# A nanobody against a CopG ribbon-helix-helix protein

The target, a ribbon-helix-helix protein CopG domain-containing protein: MTSTISVRLSKLLQEELSRIEKKWHTDRSEVIRRLLAEAIQQWKIENSLEQLSKNKISIGKASEECGVSIWEMIDLIKEKNISWPGYSEKDLEEDLRILEKK

The starting binder, a nanobody (VHH): QVQLQESGGGLVQAGGSLRLSCAASGRTDSIVEVGWFRQAPGTEREFVAAIDWSSGTTYYADSVKGRFTISIDKAKNTVYLQMNSLKPEDTAVYYCAAYAVSSSGIGSTYWGQGTQVTVSS

The predicted pose of the binder on its target:
Amino acid sequence: MTSTISVRLSKLLQEELSRIEKKWHTDRSEVIRRLLAEAIQQWKIENSLEQLSKNKISIGKASEECGVSIWEMIDLIKEKNISWPGYSEKDLEEDLRILEKK
Amino acid sequence: QVQLQESGGGLVQAGGSLRLSCAASGRTDSIVEVGWFRQAPGTEREFVAAIDWSSGTTYYADSVKGRFTISIDKAKNTVYLQMNSLKPEDTAVYYCAAYAVSSSGIGSTYWGQGTQVTVSS
């Protein structure tokens, strides 16, 4: 089910959206949908990483909230240098070594 | 501790289908998520698909969405990867993987030996 919302946008933001519409060859609504989805996804990742660092959420819940596998979540933890002791670093190094040799 | 045994790999023509199986044994009650990775020669491992053991929620790499389906048979402790519309780019060794959490709360990934999938044009 979809719905319509209205948002007041500044002139500058409207001009930026117009530039993206031309580059993407699509209409304003589609540009807004894609950008909003991307921003919300980034917010979910950042929020989940923060909750993980505080031991407020399990990695399984974080993975589900972000819509990524547990392994993708582990990669994000490493990429963002998050302090999370819930995975064995020894096992991760062994896993990477095995796959790289194939 | 979890042991994984893959089967079902082989040679198939482009456009064809193949089903991989992964049988889990050992402390399967510690498994949180199971999935498939693949690695072609000279490349890094690539995530393919995963399924949450309890909820059944699935995750797919963009490159396989719509073509591959992951599923689970909890009664047999077996995870399946149905691969349809296969392309030569899908040629790789496919590894079953399980994320399991020990009694201490530390997670580890357990790997199978791998099964070769070859897609000819």

The site on the target comprised a stretch of helix and loop from Ile59 to Ile74, a loop from Trp84 to Ser88, and the helical residues Asp91, Asp95 and Leu99. The nanobody met it with both its framework and its three complementarity-determining regions (CDRs). Numbering is sequential along each chain, with no antibody scheme applied.

All structures, and all verdicts on whether binding rose or fell, were computed rather than measured. Each candidate carried substitutions in the binder and was compared with its parent, the best design so far, called the incumbent.

## CDR3 and CDR1 around target Trp71

The first candidate carried Thr109Ser in CDR3. The threonine had rested against target Trp71 and hydrogen-bonded to both it and target Tyr87. The thing to know about Thr109Ser is that it was predicted to weaken the interaction. No reliable binding geometry emerged. Serine keeps the hydroxyl but lacks the methyl group, which may have supplied packing or oriented the hydrogen bonds.

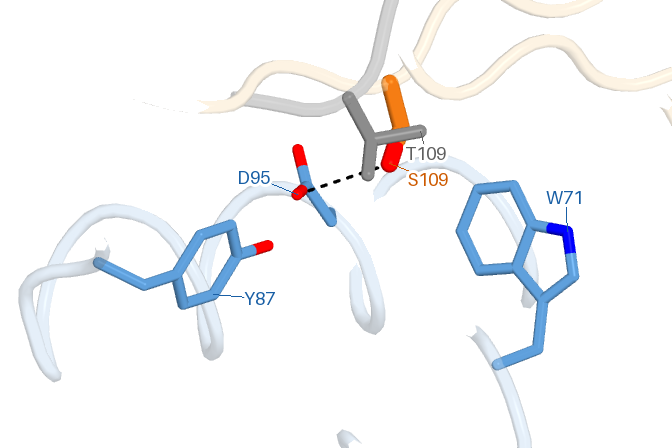
Thr109Ser, with the old side chain in gray, the new one in orange, and target Trp71, Tyr87 and Asp95 in blue. Each close-up shows one of several predicted models, with close polar atoms joined by dashes; the description keeps to bonds found in a majority of the models.

Tyr99Pro replaced a CDR3 ring that lay against target Ile59, Ile70, Trp71, Ile74 and Tyr87. When it was introduced into the incumbent, predicted binding was greatly weakened. The candidate could not be placed with confidence. Proline probably left this hydrophobic patch uncovered and may also have distorted the backbone.

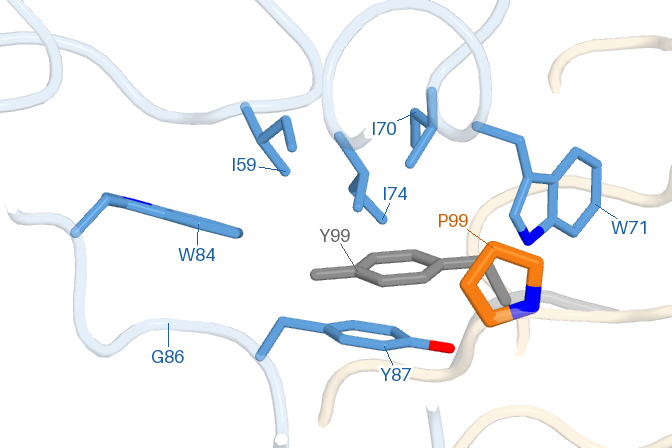
Tyr99Pro, overlaid on the earlier pose, among target Ile59, Ile70, Trp71, Ile74 and Tyr87.

Glu33Met and Thr109Glu came together. In CDR1, Glu33 had touched target Ser69, Ile70 and Trp71 and hydrogen-bonded to the Ile70 backbone, while Thr109 bonded to target Trp71 and Tyr87. The prediction was that the pair might render the binder less potent than the incumbent. Its contacts were uncertain, and either substitution could have disrupted hydrogen bonding.

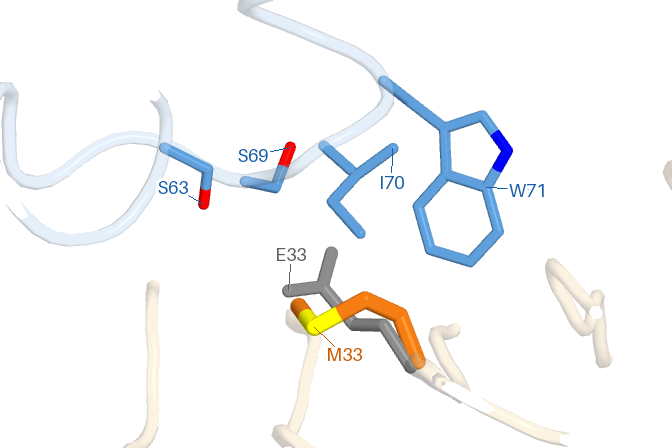
Glu33Met, overlaid on the earlier pose, near target Ser63, Ser69, Ile70 and Trp71.

Glu33Leu alone replaced the same glutamate beside target Ile70. In this variant, modelled recognition of the target was far poorer than in the incumbent, and no dependable complex was obtained. A leucine side chain cannot accept a hydrogen bond from the target's backbone, so the result suggested a need for a polar tip here.

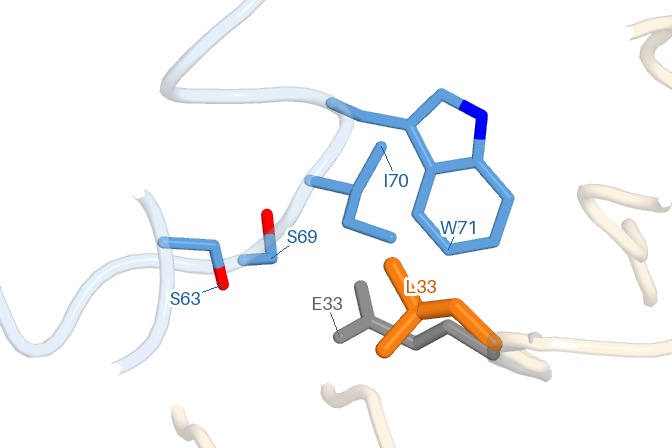
Glu33Leu, superimposed on the earlier pose, beside target Ser69, Ile70 and Trp71.

The next candidate combined Gly35Asp, Ala50Ser and Ser108Asn. Gly35 in CDR1 had grazed target Trp71, Ala50 in CDR2 had rested against it, and Ser108 in CDR3 had hydrogen-bonded to target Asp91. With these substitutions, the binder was predicted to grip the target much worse. Its placement was unresolved. Added charge and polarity beside the tryptophan may have been costly, but no single substitution could be blamed.

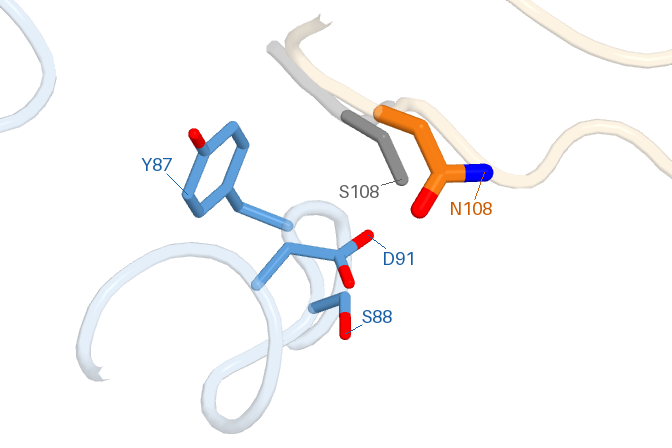
Ser108Asn, overlaid on the earlier pose, near target Tyr87, Ser88 and Asp91.

## CDR3 beside the target's Trp84–Ser88 loop

Gly105Asp changed a CDR3 residue that only brushed target Gly86. The point about this substitution is that it strengthened the computed interaction, and the candidate became the incumbent. The aspartate made the same glancing contact, so the contacts did not explain the gain. Replacing a flexible glycine may have steadied the loop.

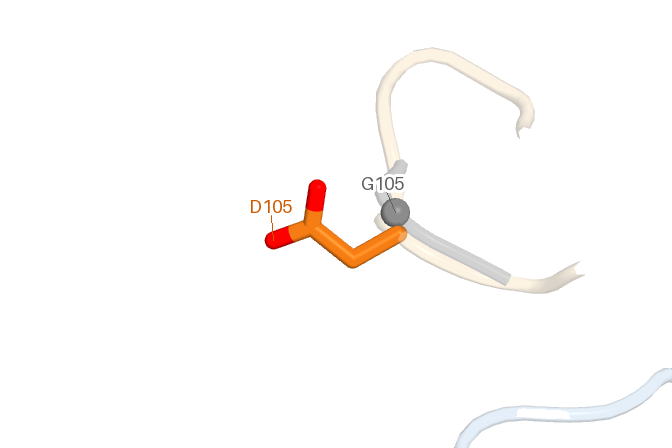
Gly105Asp, with no target residue close enough to be drawn.

Next door, Ile106Leu altered a side chain that leaned on target Tyr87 and Ser88. When it entered the new incumbent, predicted binding fell sharply. New contacts could not be assigned reliably. Since these isomers are similarly hydrophobic, shape probably mattered: isoleucine branches nearer the backbone, which affects both packing and loop conformation.

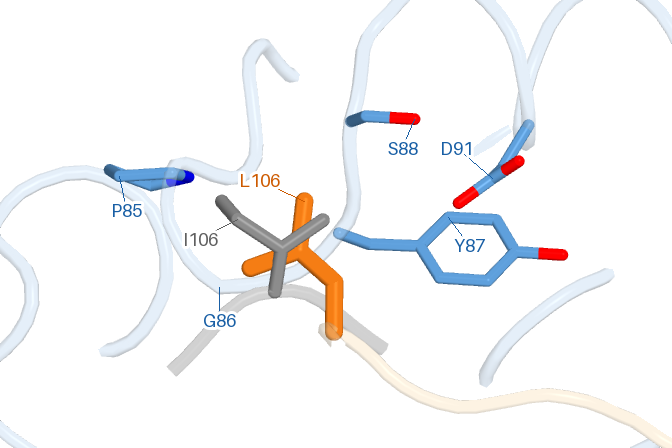
Ile106Leu beside target Pro85, Gly86, Tyr87, Ser88 and Asp91.

## The CDRs across the target's helices and loops

Glu33Gln, Ser54Thr and Ser103Gly were tried together. Glu33 had bonded to the backbone of target Ile70, whereas Ser54 in CDR2 and Ser103 in CDR3 had no lasting target contact. By prediction, the combination might leave the binder far less potent than the incumbent. No convincing arrangement was found, and the earlier contacts did not explain so large a loss from such mild changes.

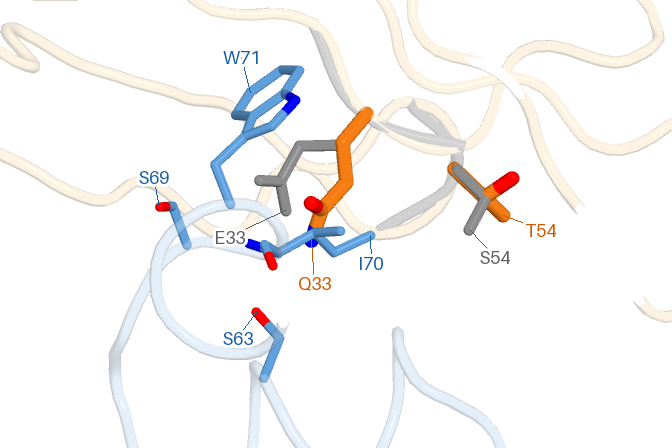
Glu33Gln and Ser54Thr, overlaid on the earlier pose, with target Ser63, Ser69, Ile70 and Trp71.

Another candidate carried Tyr59Ser, Ala97Pro and Tyr99Leu. Tyr59 in CDR2 had hydrogen-bonded to target Ser63 and covered target Gly67, Val68 and Ser69. In CDR3, Ala97 had touched target Trp71, and Tyr99 the hydrophobic patch around it. In this variant, predicted recognition was much poorer than in the incumbent. The binding mode was unclear, but both the loss of aromatic surface and strain from proline were plausible causes.

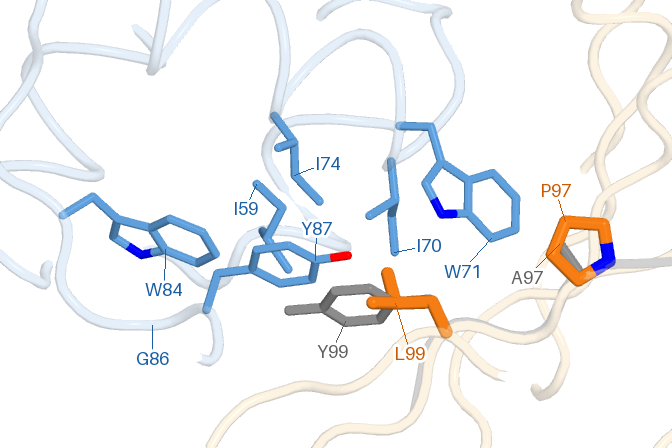
Tyr99Leu and Ala97Pro, superimposed on the earlier pose, among target Ile59, Ile70, Trp71, Ile74 and Tyr87.

Thr57Ile was paired with Ile106Leu. Thr57 in CDR2 had just reached target Glu64, and Ile106 had lain against target Tyr87 and Ser88. With this pair, the binder was expected to grip much worse, and it could not be positioned reliably. Ile106Leu had already been costly alone, so the result said little about Thr57Ile.

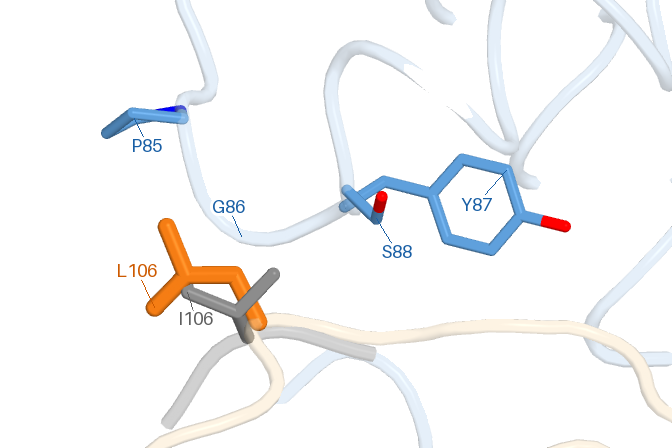
Ile106Leu, overlaid on the earlier pose, beside target Pro85, Gly86, Tyr87 and Ser88.

Glu33Gln was then combined with Tyr99Phe. Both old residues had touched target Ile70 and Trp71. The thing to know about this pair is that it strengthened the predicted interaction, so both substitutions joined Asp105 in the incumbent.

Gln33 kept the bond to the backbone of target Ile70 and added one to target Ser63. Phe99 still met target Ile59, Ile70, Trp71 and Ile74, though packing against target Tyr87 dropped away in this model. An amide can both donate and accept hydrogen bonds, and a bare phenyl ring suits a hydrophobic patch, so either could have helped. Neither was tested alone.

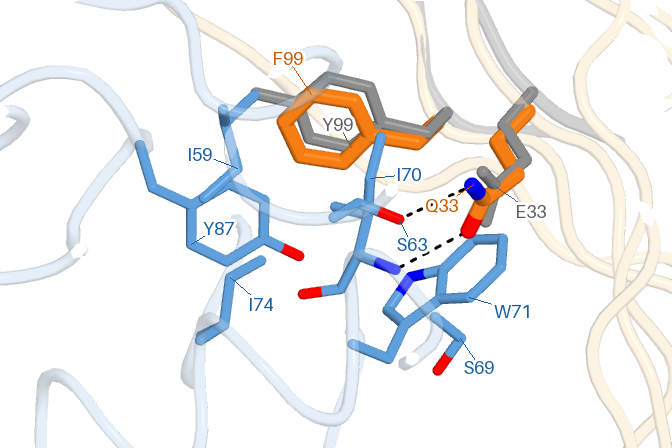
Tyr99Phe and Glu33Gln among target Ile59, Ser63, Ile70, Trp71, Ile74 and Tyr87.

## CDR3 between target Trp71 and Asp91

Thr109Arg replaced the threonine that still touched and hydrogen-bonded to target Trp71. When it was introduced into the incumbent, modelled binding was greatly weakened. No trustworthy complex resulted. Although target Asp91 and Asp95 offered negative charge nearby, arginine was probably too long for a position that suited a compact, hydroxyl-bearing residue.

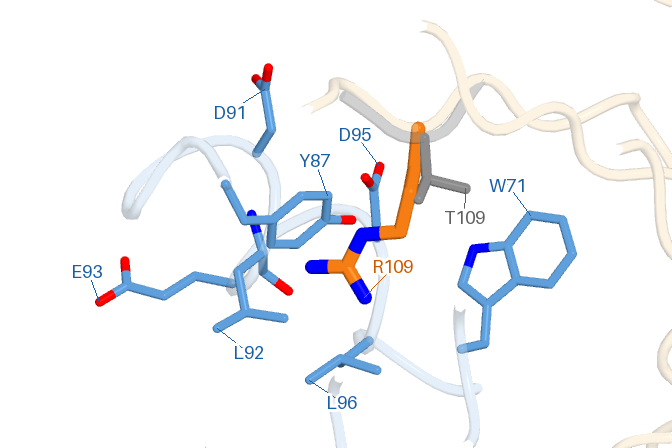
Thr109Arg, overlaid on the earlier pose, near target Trp71, Tyr87, Asp91 and Asp95.

Phe99Val, Asp105Phe and Ser108Thr all fell in CDR3. Phe99 had covered the hydrophobic patch, Asp105 had skimmed target Gly86, and Ser108 now made only light contact with target Ser88 and Asp91. The computation indicated that these substitutions might render the binder far less potent than the incumbent. Their contacts remained undetermined. Valine may have been too small to replace the ring, though the candidate also gave up the helpful Asp105.

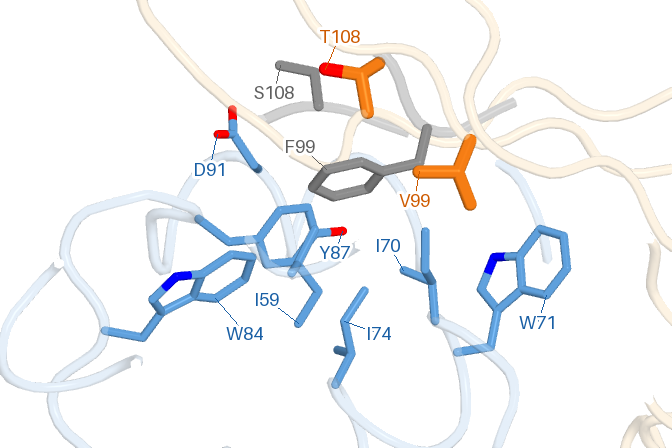
Phe99Val and Ser108Thr with target Ile59, Ile70, Trp71, Ile74, Tyr87 and Asp91.

## CDR2 along target Ser63–Ser69

Ser30Gly, Thr57Ile and Ser103Gly came as a set. Neither Ser30 in CDR1 nor Ser103 had a persistent target contact, and Thr57 only grazed target Glu64. In this variant, predicted recognition was improved over the incumbent, and all three substitutions were carried forward.

Ile57 now rested against target Glu64, and the binder's Tyr59 regained its hydrogen bond to target Ser63. The larger isoleucine may have covered the nonpolar stem of the glutamate better, although effects of the glycines on loop shape could not be excluded.

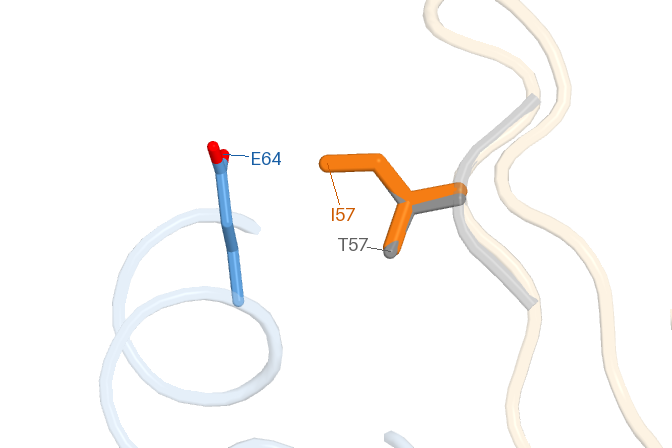
Thr57Ile beside target Glu64.

Tyr59Leu replaced the residue that bonded to target Ser63 and lay across target Gly67, Val68 and Ser69. With it, the binder was predicted to grip the target much worse. The resulting geometry was uncertain. Leucine has neither a hydroxyl nor a flat ring, so it probably could not span the helix and loop as tyrosine did.

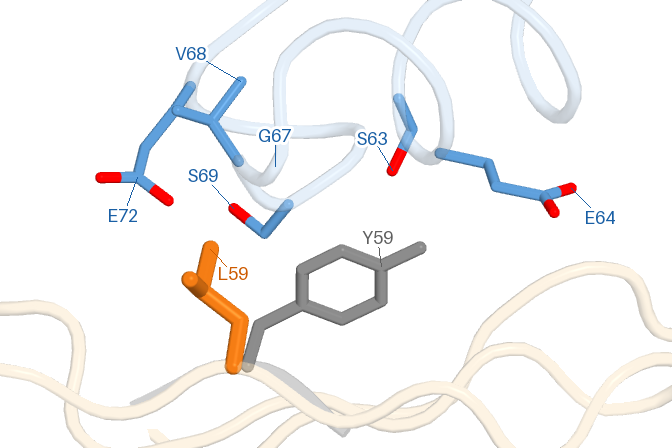
Tyr59Leu, superimposed on the earlier pose, near target Ser63, Gly67, Val68 and Ser69.

Val34Asn, Tyr59Lys and Thr109Val were introduced together. Val34 in CDR1 had brushed target Trp71, Tyr59 had bonded to target Ser63, and Thr109 to target Trp71 and Tyr87. What matters about this combination is that it greatly weakened the computed interaction. No clear binding mode emerged. Losing the tyrosine ring and the threonine hydroxyl could each have contributed, but the effects were not separable.

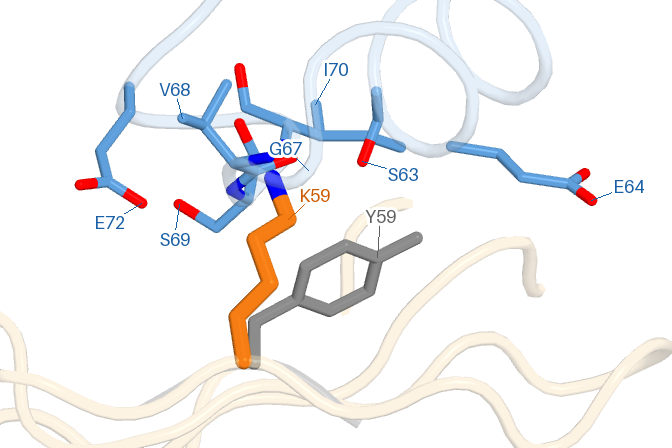
Tyr59Lys, overlaid on the earlier pose, near target Ser63, Glu64, Gly67, Val68, Ser69 and Glu72.

## The binder surface beneath target Trp71

Gly35Ile in CDR1 and Ala98His in CDR3 enlarged residues that had made only marginal contact with target Trp71. When they were introduced into the incumbent, predicted binding dropped steeply. The candidate could not be seated with confidence. The extra bulk may have crowded the tryptophan or disturbed the nanobody's own fold.

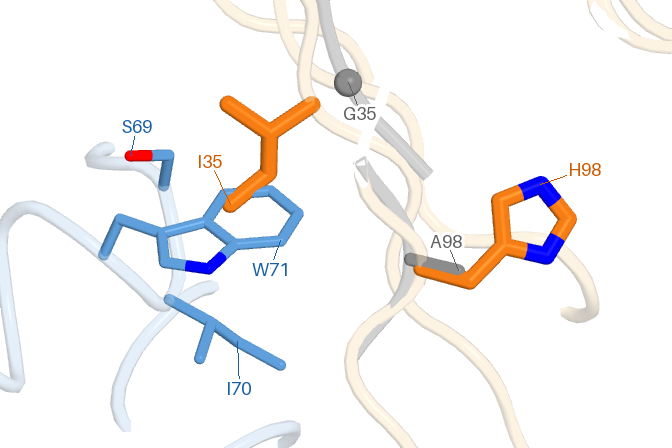
Gly35Ile and Ala98His, overlaid on the earlier pose, beside target Ser69, Ile70 and Trp71.

## The interface as a whole

The best design carried Ser30Gly, Glu33Gln, Thr57Ile, Tyr99Phe, Ser103Gly and Gly105Asp. It was predicted to bind far better than the starting nanobody, with moderate confidence in the modelled interface.

Its sequence: QVQLQESGGGLVQAGGSLRLSCAASGRTDGIVQVGWFRQAPGTEREFVAAIDWSSGITYYADSVKGRFTISIDKAKNTVYLQMNSLKPEDTAVYYCAAFAVSGSDIGSTYWGQGTQVTVSS

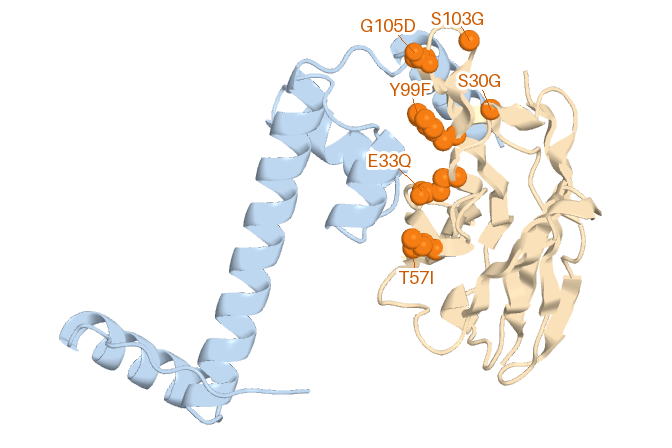
The final complex, with the target in pale blue, the binder in pale orange, and side chains that differ from the start as orange spheres.

The predictions favored a binder that enclosed target Trp71 and the hydrophobic patch around it. That meant an aromatic ring at binder position 99, threonine at 109, and a polar side chain at 33 able to bond to the backbone of target Ile70. Tyrosine at 59 was preferred for spanning target Ser63 to Ser69, and isoleucine at 106 for meeting target Tyr87 and Ser88. Aspartate was favored over glycine at 105 without any new contact, whereas Gln33, Phe99, Ile57, Gly30 and Gly103 were supported only in combinations.

The modelled interface also included backbone hydrogen bonds from binder Gly107 and packing by framework Phe37, Arg45, Phe47 and Trp111, none of which was varied. The predictions argued against leucine at 33, 59 or 106, nonaromatic residues at 99, and every replacement tried for Thr109, even serine. Less directly, they discouraged adding bulk or charge at the small positions beside target Trp71.